Researcher: The target is a PIN domain-containing protein from an unclassified Candidatus Bathyarchaeota, possibly one domain of a longer chain. PIN domains are best known as metal-dependent ribonucleases. Its sequence is: MTVLVDTGVLVAFHNTRDLNHDAATRLVKSIAGGEMGPAYTTDYVFDEAVTVALTRTGRPDLAVSLGRFILGQGTPPFMEMVNIDDETFARAWTLFTRHSQRGLSFTDCASLATMETMRIERIASFDTDFDGITSRTA
The binder is a nanobody of 116 residues, and the starting design is: QVQLQESGGGLVQPGGSLRLSCAASGDTFFLNVIGWYRQSPGKQRELVATIDNDGFTYHVYSVKGRFTISRENAKNAWYLQMNSLKPEDTGVYYCHAGFWSGEDSWGQGTQVTVSS

In silico complex, binder last:
Amino acid sequence: MTVLVDTGVLVAFHNTRDLNHDAATRLVKSIAGGEMGPAYTTDYVFDEAVTVALTRTGRPDLAVSLGRFILGQGTPPFMEMVNIDDETFARAWTLFTRHSQRGLSFTDCASLATMETMRIERIASFDTDFDGITSRTA
Amino acid sequence: QVQLQESGGGLVQPGGSLRLSCAASGDTFFLNVIGWYRQSPGKQRELVATIDNDGFTYHVYSVKGRFTISRENAKNAWYLQMNSLKPEDTGVYYCHAGFWSGEDSWGQGTQVTVSS
């Protein structure tokens, strides 16, 4: 069993005021404890998560803290960060044109492309727009 | 929930030493940065020292060289060794735990009094 971790889970985990904070904390703890097998994220998710943390809080220290957590700097690493290459980008573009009316972002489609390439079985996400496209855990 | 239990406060003469201890119990899974704060009479609570999971420390200027924070990860405990104590160090010292989730916890405080 394998899992890809979405932006919304990381952002909600790191922000006590997020509506999904408690659910995200339980989910991240389960993933970090190895209960869902090997865990992945992408450099696009990293970019989005850190940027969202900065814009929502206006505090660079909190955005840096989230980035350090994702990279495993000062905490045991539990996610492998996958770099989006040209092949994955092209596949993400195809998926984006197919799913654009569902509200999936390009980052979401890069995650789907990564899941295909690496045979990742589930996405950890609060975004129900993934339902019917891939297996989602929340 | 994390509970913090402090010990080691007391009355000491100028130039003396005290060692404060803090033990964390409960869910420490995402414990990140830990430290000590103090509140002197009539003043706001202020940071004294912090230590992170990698052992990197910070001490405010007024205590640098005299106070040393340390951490014992296996016990979820941290300590403040306070040497060369001065009357201006008098105050209530609070143990603090910060988590990767953005949450934090505080101890109840322990009185440190430095007087002749």
């Amino acid at each position: 069993m394998t899992v890809l971790v979405d932006t919304g889970v990381l952002v909600a985990f790191h922000n006590t005021r997020d509506l999904n904070h408690d659910a995200a904390t339980r989910l991240v703890k389960s993933i970090a404890g190895g209960e869902m097998g090997p865990a992945y994220t992408t450099d696009y998710v990293f970019d989005e998560a850190v940027t969202v943390a900065l814009t929502r809080t206006g505090r660079p220290d909190l955005a840096v803290s989230l980035g350090r957590f994702i990279l495993g700097q000062g905490t045991p690493p539990f996610m492998e960060m996958v770099n989006i290459d040209d092949e994955t980008f092209a596949r993400a573009w195809t998926l984006f044109t197919r799913h654009s009316q569902r509200g999936l972002s390009f980052t979401d489609c890069a995650s789907l492309a990564t899941m295909e390439t690496m045979r990742i079985e589930r996405i950890a996400s609060f975004d129900t727009d993934f339902d019917g496209i891939t297996s989602r855990t929340a | 929930q994390v509970q913090l239990q402090e010990s080691g406060g007391g009355l000491v003469q100028p130039g003396g030493s005290l060692r404060l201890s803090c033990a964390a119990s409960g869910d420490t899974f995402f414990l990140n940065v830990i430290g000590w704060y103090r509140q002197s009479p009539g003043k706001q609570r202020e940071l004294v020292a912090t230590i992170d999971n990698d052992g990197f420390t910070y001490h405010v200027y007024s205590v640098k060289g005299r106070f040393t924070i340390s951490r014992e990860n296996a016990k979820n405990a941290w300590y403040l060794q306070m040497n060369s104590l001065k009357p201006e160090d008098t105050g209530v010292y609070y143990c603090h735990a910060g988590f990767w989730s953005g949450e934090d916890s505080w101890g109840q405080g322990t009185q440190v009094t430095v007087s002749s």
Where does the one sit on the other?

Modeller: Everything here, structures and binding effects alike, is predicted; none of it is measured. Residues are counted straight along each chain, not by an antibody scheme. The modelled site on the target joins helix residues, including F13, H21, K29, A32, S65, R68 and F69, to loop residues such as T16, G74, T75 and F78. It is greasy in the middle, with positive charge from K29 and R68 and negative charge from D22.

In the starting binder, the first loop places F30 against F13, V28, K29 and F69, rests F29 on K29 and A32, and pairs D27 with K29 in a salt bridge. In the second loop, N53 hydrogen-bonds to the backbone of G74. In the third, W100 covers F13, R68, F69, G74 and T75, S101 sits against F13, and E103 hydrogen-bonds to H21 but lies close to the like-charged D22.

Researcher: The first candidate carries N53G, G98L and W100F. N53 and W100 have the contacts you describe, while G98 touches nothing steadily. Does this candidate enhance predicted binding to the target?

Modeller: Yes, it is predicted to enhance binding, and it becomes the running best. F100 now lies against S65, R68, F69 and T75. G53 merely grazes G74, and L98 still has no steady partner. Elsewhere, N32 gains a hydrogen bond to R68, while E103 loses its contact with T16. A smaller aromatic ring may settle more easily here, but the three replacements come together, so none can claim the gain.

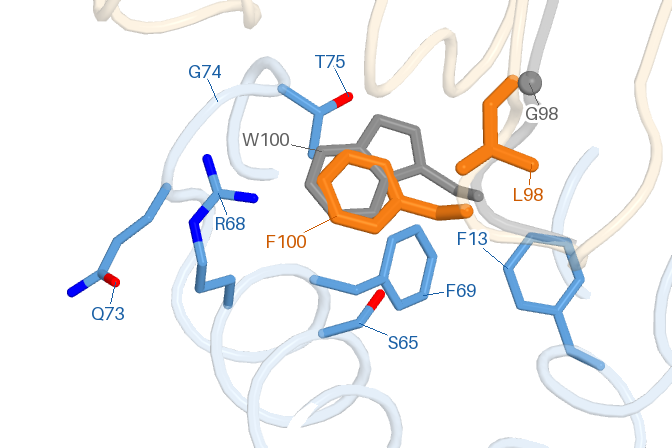
W100F and G98L near target residues F13, S65, R68, F69, Q73, G74 and T75, with the old side chains gray, the new ones orange and the target's residues blue. Only one of the repeated predictions is pictured each time, with dashes for its possible hydrogen bonds; the text counts only contacts that most of the models share.

Researcher: Next, G53R, D54E, F100Y and S101D. In the running best, G53 grazes G74, D54 has a salt bridge with R68 and a hydrogen bond to the backbone of G74, F100 holds its aromatic contacts and S101 sits against F13. Does this candidate lose or gain predicted affinity?

Modeller: It loses affinity, by a large margin in the predictions, so the running best stays. The model no longer places the binder with confidence, so no new contacts can be read. One plausible strain is S101D, which brings a charge up to the greasy F13, but the group can't be untangled.

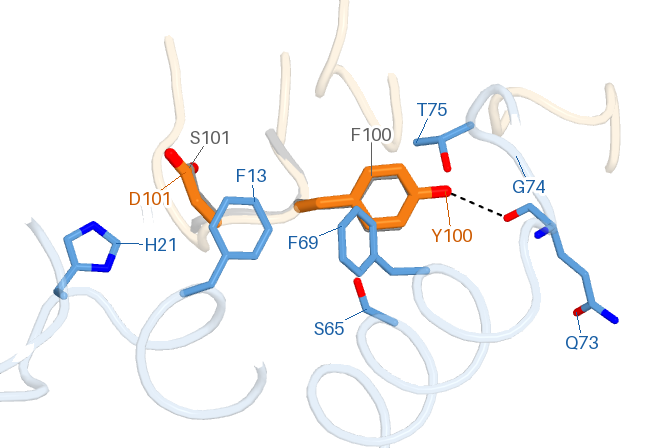
F100Y and S101D near target residues F13, H21, S65, F69, Q73, G74 and T75.

Researcher: Now F29L, D54F and G102D. F29 has no steady contact in the current pose, D54 bridges to R68 and bonds to G74's backbone, and G102 lightly touches H14 and T16. Is this a weaker or stronger partner?

Modeller: Much weaker, the predictions suggest, and it is not carried forward. The binding pose is lost to confident modelling, so the new side chains have no reliable contacts. D54F removes the negative charge that faces R68, which probably hurts, though F29L and G102D change at the same time.

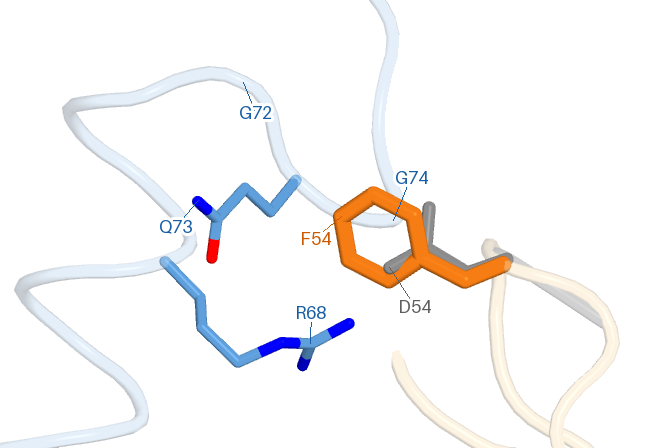
D54F laid onto the earlier design's pose, near target residues R68, G72, Q73 and G74.

Researcher: Take G53N, S101T and D104E. G53 only skims G74, S101 touches F13, and D104 has no steady contact. If these were the only differences from the running best, would predicted binding remain the same?

Modeller: Yes, it would stay about the same, and the running best is kept. N53 takes up a hydrogen bond to the backbone of G74, T101 still rests on F13, and E104 forms a salt bridge with R59. F100 also reaches F13 and G74, while F30 lets go of A32. The contacts don't explain why these apparent additions bring no predicted benefit.

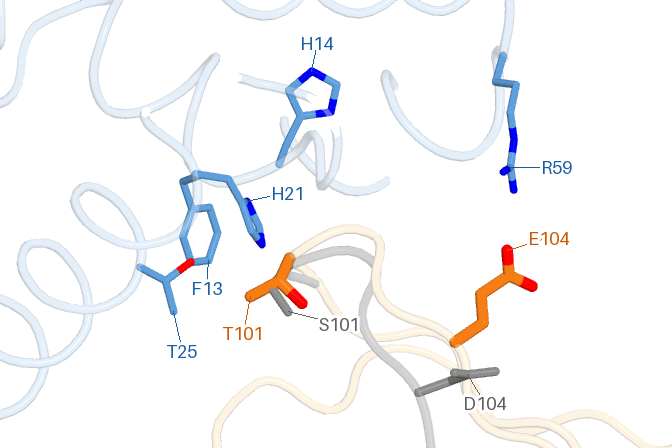
S101T and D104E near target residues F13, H14, H21, T25 and R59.

Researcher: The next candidate keeps G53N and S101T from that set, but adds N32D and E103Y to the running best instead of D104E. N32 hydrogen-bonds to R68, and E103 hydrogen-bonds to H21. Does it enhance predicted binding?

Modeller: No, binding is predicted to be reduced, so this one is set aside. D32 makes a salt bridge with R68 and a hydrogen bond to S65, and N53 and T101 make the same contacts as in the previous candidate. Y103, however, only brushes T16. Losing the polar link to H21 may be the cost, but N32D can't be cleared of blame.

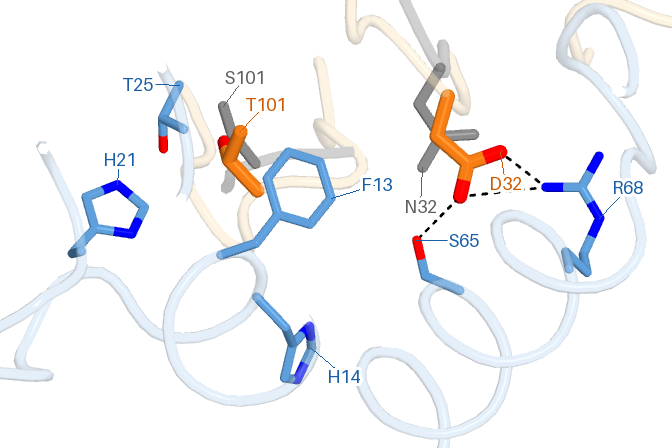
S101T and N32D near target residues F13, H14, H21, T25, S65 and R68.

Researcher: What about F29P, S101K and E103S? F29 still lacks a steady contact, S101 sits on F13, and E103 bonds to H21. Does the candidate lose or gain affinity relative to the running best?

Modeller: A large loss of affinity is predicted, and the running best is unchanged. No trustworthy pose comes out, so what P29, K101 and S103 would touch is unknown. S101K sets a positive charge beside greasy F13, a likely mismatch, though any of the three could contribute.

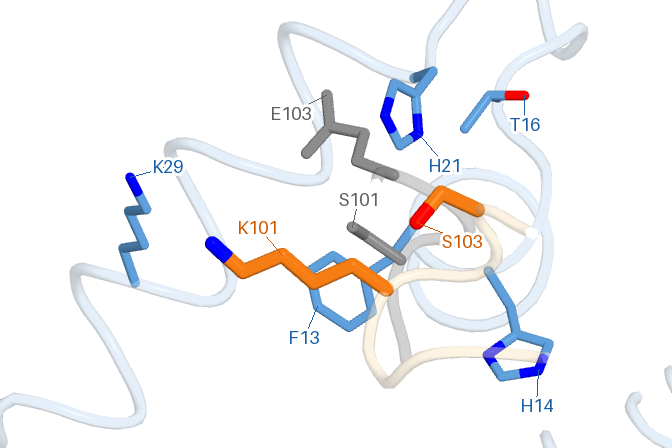
S101K and E103S near target residues F13, H14, T16, H21 and K29.

Researcher: Then F30R, G53R, D54L and S101Q. F30 lies among F13, V28, K29, A32 and F69; G53 grazes G74; D54 bridges to R68 and bonds to G74's backbone; S101 meets F13. Stronger or weaker partner?

Modeller: Weaker by far, as modelled, and the candidate is dropped. The interface can't be placed reliably. F30R swaps a greasy ring for a positive charge next to K29, which probably repels it. With four replacements at once, that remains a suspicion.

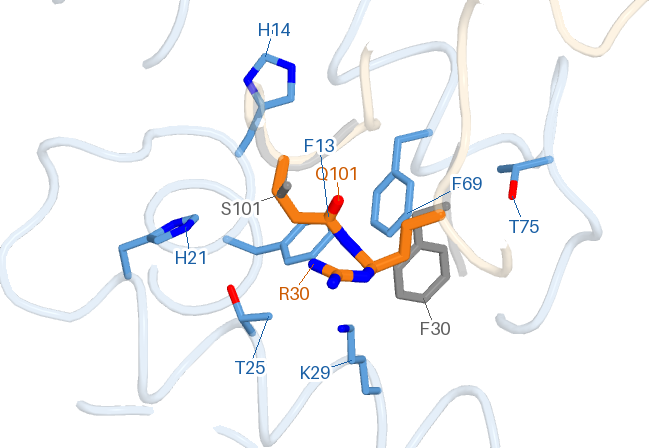
F30R and S101Q laid onto the earlier design's pose, near target residues F13, H14, H21, T25, K29, F69 and T75.

Researcher: Consider F29D, F100E and E103Y. F29 has no steady contact, F100 lies against S65, R68, F69 and T75, and E103 bonds to H21. If only these differed, would predicted binding remain the same?

Modeller: No, it would decrease greatly, so the running best holds. The prediction yields no dependable contacts for the new residues. F100E gives up an aromatic ring for a charged group beside F69, and R68 nearby evidently doesn't make up for it. That is an inference, and the other two replacements may matter too.

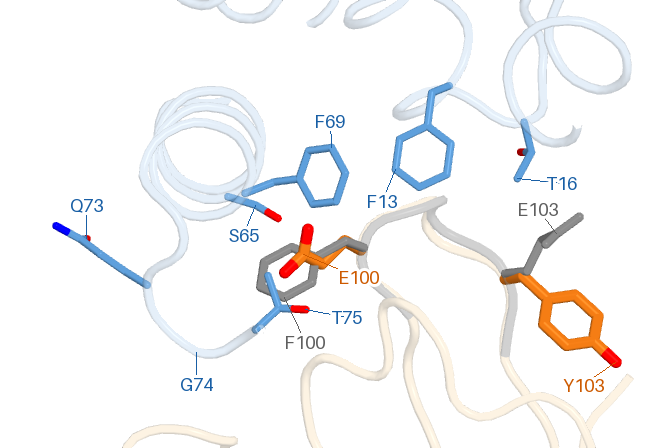
F100E and E103Y laid onto the earlier design's pose, near target residues F13, T16, S65, F69, Q73, G74 and T75.

Researcher: F100Q comes alone, so whatever follows belongs to it. The old ring has the same four neighbours: S65, R68, F69 and T75. Does F100Q enhance predicted binding?

Modeller: No, it reduces predicted binding severely, and F100 stays. Q100 has no contacts to report, because the pose itself is no longer confident. Glutamine is polar and has no ring, so it likely can't replace the greasy contact with F69.

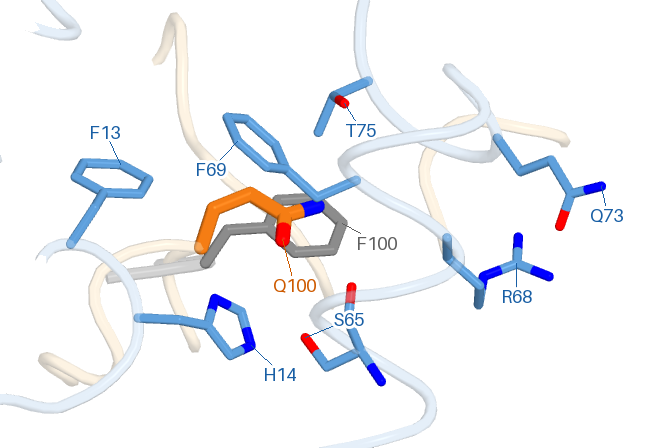
F100Q near target residues F13, H14, S65, R68, F69, Q73 and T75.

Researcher: Now D27W, S101H and E103N. D27 has no steady contact in the running best, S101 rests on F13, and E103 bonds to H21. Is affinity predicted to be lost or gained?

Modeller: Lost, and heavily, so nothing changes in the running best. The model doesn't settle on a binding arrangement. E103N removes a negative charge beside H21, which may weaken that corner, but the share owed to each replacement is unknown.

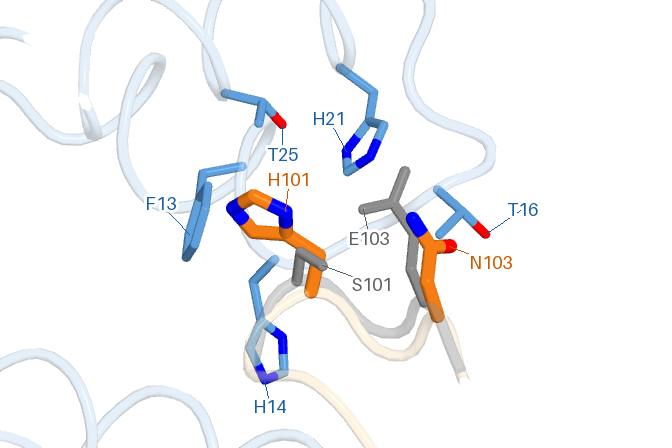
S101H and E103N laid onto the earlier design's pose, near target residues F13, H14, T16, H21 and T25.

Researcher: F30M is another single replacement. F30 touches F13, V28, K29, A32 and F69, and methionine is also greasy. Is the result a weaker or a stronger partner?

Modeller: Much weaker, by prediction, and F30 is retained. M30 can't be assigned contacts, since confidence in the pose is gone. Greasiness alone seems not to be enough; the flat aromatic ring between F13 and F69 probably matters.

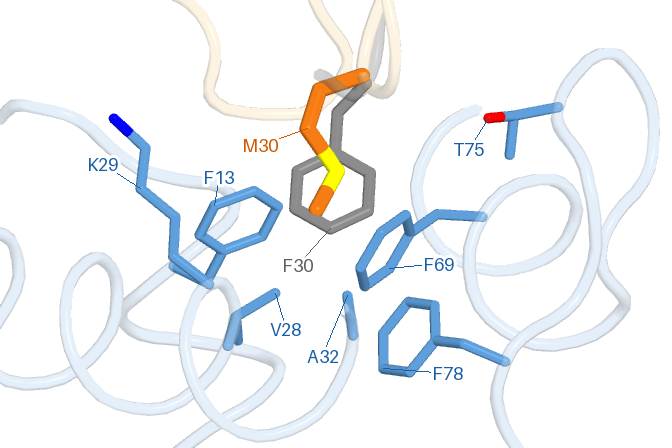
F30M near target residues F13, V28, K29, A32, F69, T75 and F78.

Researcher: Next are D27K, F100W and E103S. D27 has no steady contact, F100 sits by S65, R68, F69 and T75, and E103 bonds to H21. Would predicted binding remain the same with these alone changed?

Modeller: No, it would fall sharply, and the candidate is not adopted. Again the interface can't be modelled with confidence. Tryptophan at 100 can't be the whole story, because the starting design has it and still gives a readable pose. D27K places a positive charge in the region of K29, a plausible source of repulsion, but nothing isolates it.

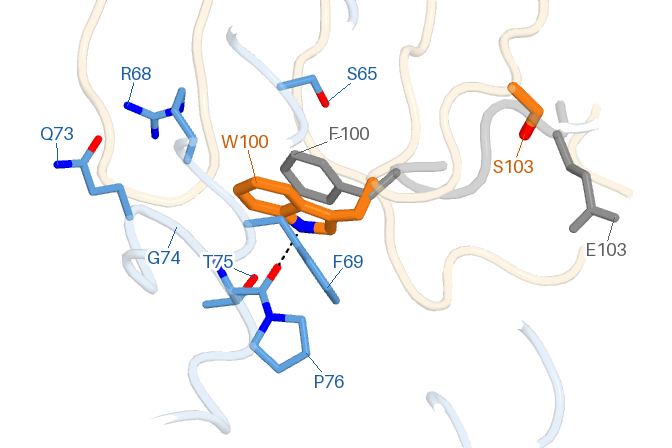
F100W and E103S near target residues S65, R68, F69, Q73, G74, T75 and P76.

Researcher: N32E stands alone. N32 hydrogen-bonds to R68. Does the replacement enhance predicted binding?

Modeller: Yes, enhanced binding is predicted, and E32 is carried forward in a new running best. E32 hydrogen-bonds to S65 instead of R68. A negative charge near R68 may help, but no salt bridge between them appears in this pose, so the contacts don't fully explain the gain.

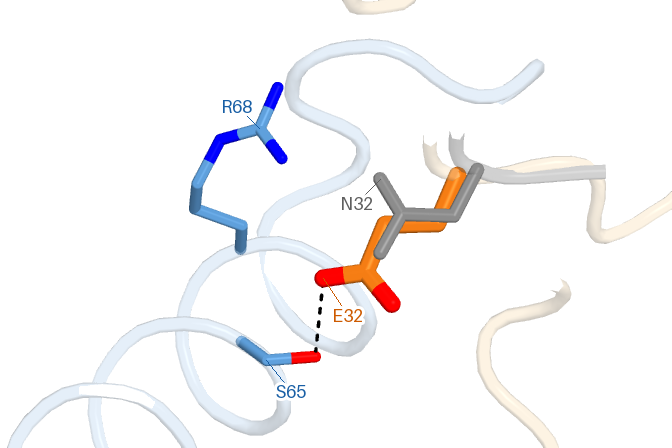
N32E near target residues S65 and R68.

Researcher: On that new background come F29Y, D54S, S101G and E103K. F29 now touches A32, P76 and F78; D54 bridges to R68 and bonds to G74's backbone; S101 meets F13; E103 only skims T16 and H21. Does affinity go down or up?

Modeller: Far down, according to the predictions, so the E32 design remains the running best. This time the contacts are readable. Y29 keeps only A32, S54 just grazes G74, G101 makes a backbone hydrogen bond to H14, and K103 skims T16 and H21. E32 does form a salt bridge with R68, yet that doesn't rescue the candidate. Losing the charge of D54 is a likely factor, among four.

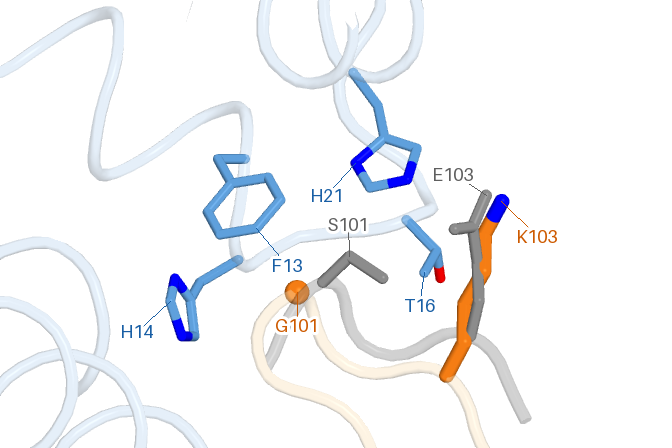
S101G and E103K near target residues F13, H14, T16 and H21.

Researcher: E32S, G53R and F100M follow. E32 bonds to S65, G53 grazes G74, and F100 lies against S65, F69 and T75. Weaker or stronger?

Modeller: Considerably weaker, it is predicted, and the running best survives intact. There is no reliable pose from which to read contacts. F100M keeps a greasy side chain but loses the ring, which may be part of the trouble; E32S and G53R blur the picture.

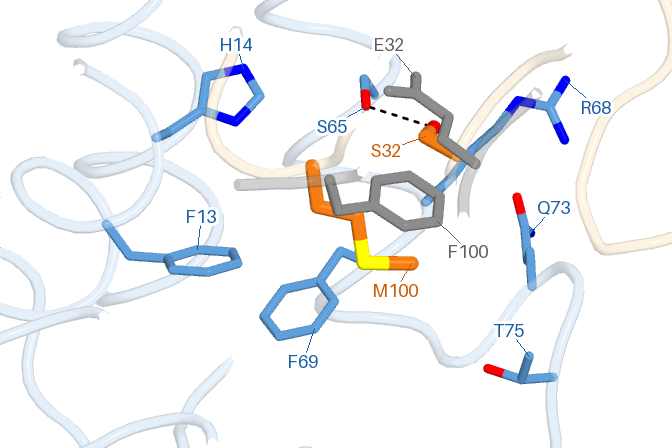
F100M and E32S near target residues F13, H14, S65, R68, F69, Q73 and T75.

Researcher: Then F29L, F56S, G102N and D104E. F29 touches A32, P76 and F78, G102 lightly meets H14 and T16, and F56 and D104 have no steady contacts. Would predicted binding stay the same?

Modeller: No, it would increase, and all four replacements enter the running best. N102 hydrogen-bonds to the backbone of H14, and L29 rests on K29. S56 and E104 remain without steady partners, and D52 loses a salt bridge with R68. The polar side chain at 102 may supply the gain, but the set doesn't isolate it.

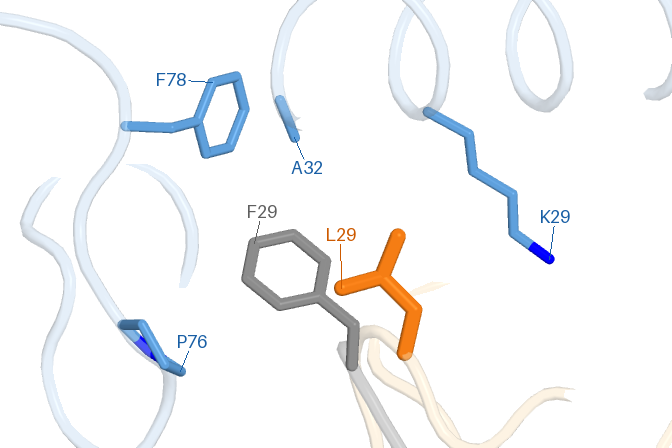
F29L near target residues K29, A32, P76 and F78.

Researcher: From there, try L29Y, D52E, D54Y and F100Y. L29 rests on K29, D52 skims R68, D54 bridges to R68 and bonds to G74's backbone, and F100 sits by S65, R68, F69 and T75. Does this enhance predicted binding?

Modeller: No, reduced binding is predicted, and the running best stands. Y29 reaches A32, P76 and F78 and hydrogen-bonds to P76's backbone. E52 still skims R68, Y54 hydrogen-bonds to R68 and lies against it, and Y100 touches S65, F69, G74 and T75. D27 loses its salt bridge with K29. Uncharged Y54 can't replace D54's salt bridge, a probable cost, though not a proven one.

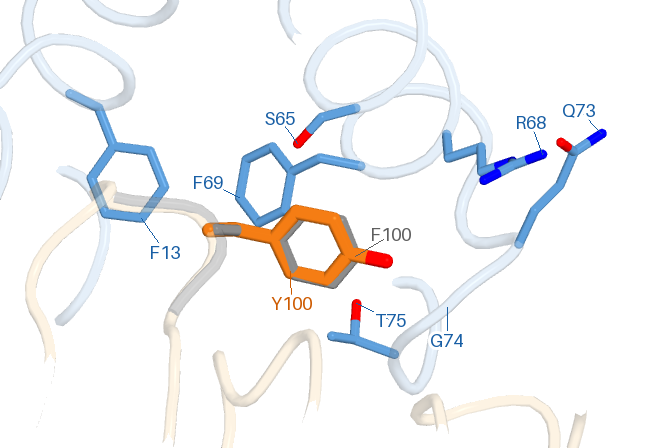
F100Y near target residues F13, S65, R68, F69, Q73, G74 and T75.

Researcher: And F30A by itself? F30 now touches F13, V28, K29, A32, F69 and F78. Is predicted affinity lost or gained?

Modeller: Lost, by a wide margin, so F30 stays. The pose is no longer confident enough to show what A30 meets. Alanine is probably too small to fill the space the ring occupies.

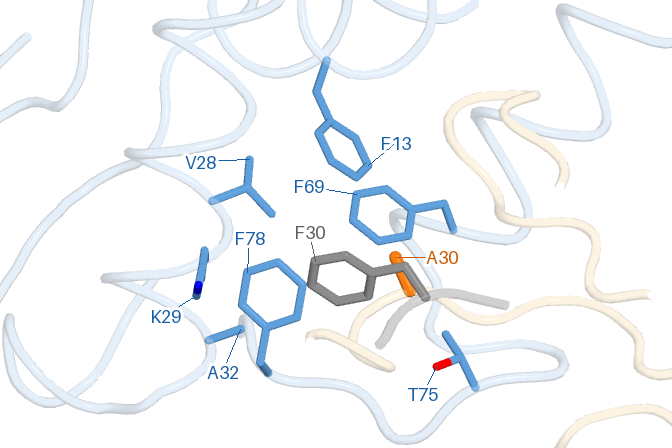
F30A near target residues F13, V28, K29, A32, F69, T75 and F78.

Researcher: Which design is the best overall?

Modeller: The one that adds F29L, F56S, G102N and D104E to the E32 design. It is predicted to bind far better than the start, with moderate confidence in its interface. Its sequence is: QVQLQESGGGLVQPGGSLRLSCAASGDTLFLEVIGWYRQSPGKQRELVATIDGDGSTYHVYSVKGRFTISRENAKNAWYLQMNSLKPEDTGVYYCHALFFSNEESWGQGTQVTVSS

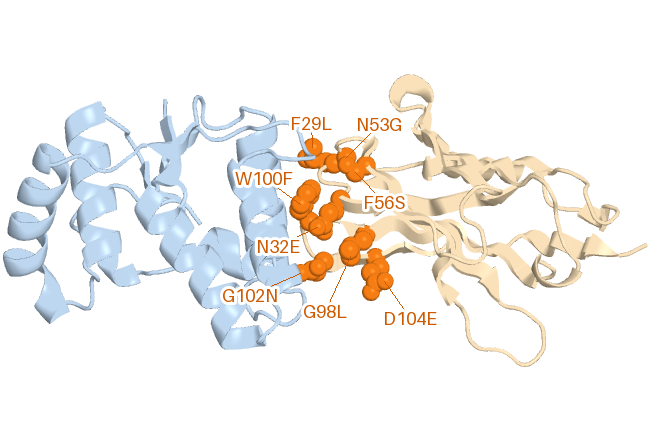
The whole final complex, with the target pale blue, the binder pale orange and the side chains that differ from the start shown as orange spheres.

Researcher: So what does this target want from a binder?

Modeller: The predictions favor two aromatic anchors. Position 30 wants phenylalanine among F13, V28, K29, A32, F69 and F78: methionine and alanine each fail there alone. Position 100 also wants phenylalanine, against S65, R68, F69 and T75. Glutamine fails there alone, and every other departure from F100 sits in a losing group.

Around the anchors, they favor acids facing the target's positive charges. D54 pairs with R68 and also bonds to G74's backbone; every candidate that replaces it does worse, always with other changes present. D27 can pair with K29. Glutamate at 32 is the one gain that a single replacement isolates. E103 can bond to H21, and no group that replaces it does well, although nearby D22 makes it an imperfect fit.

Smaller roles are less certain. Asparagine at 102 offers a bond to H14's backbone and arrives with a gain, while aspartate there appears in a losing group. Serine at 101 suits F13, and threonine seems tolerable. Position 53 accepts glycine or asparagine, but arginine appears only in failing groups. Leucine at 29 occurs in both a winning and a losing set, so its value is open.

What to avoid, then, is putting charged or polar groups in place of the two anchor rings, trimming those rings away, or giving up the acid that faces R68.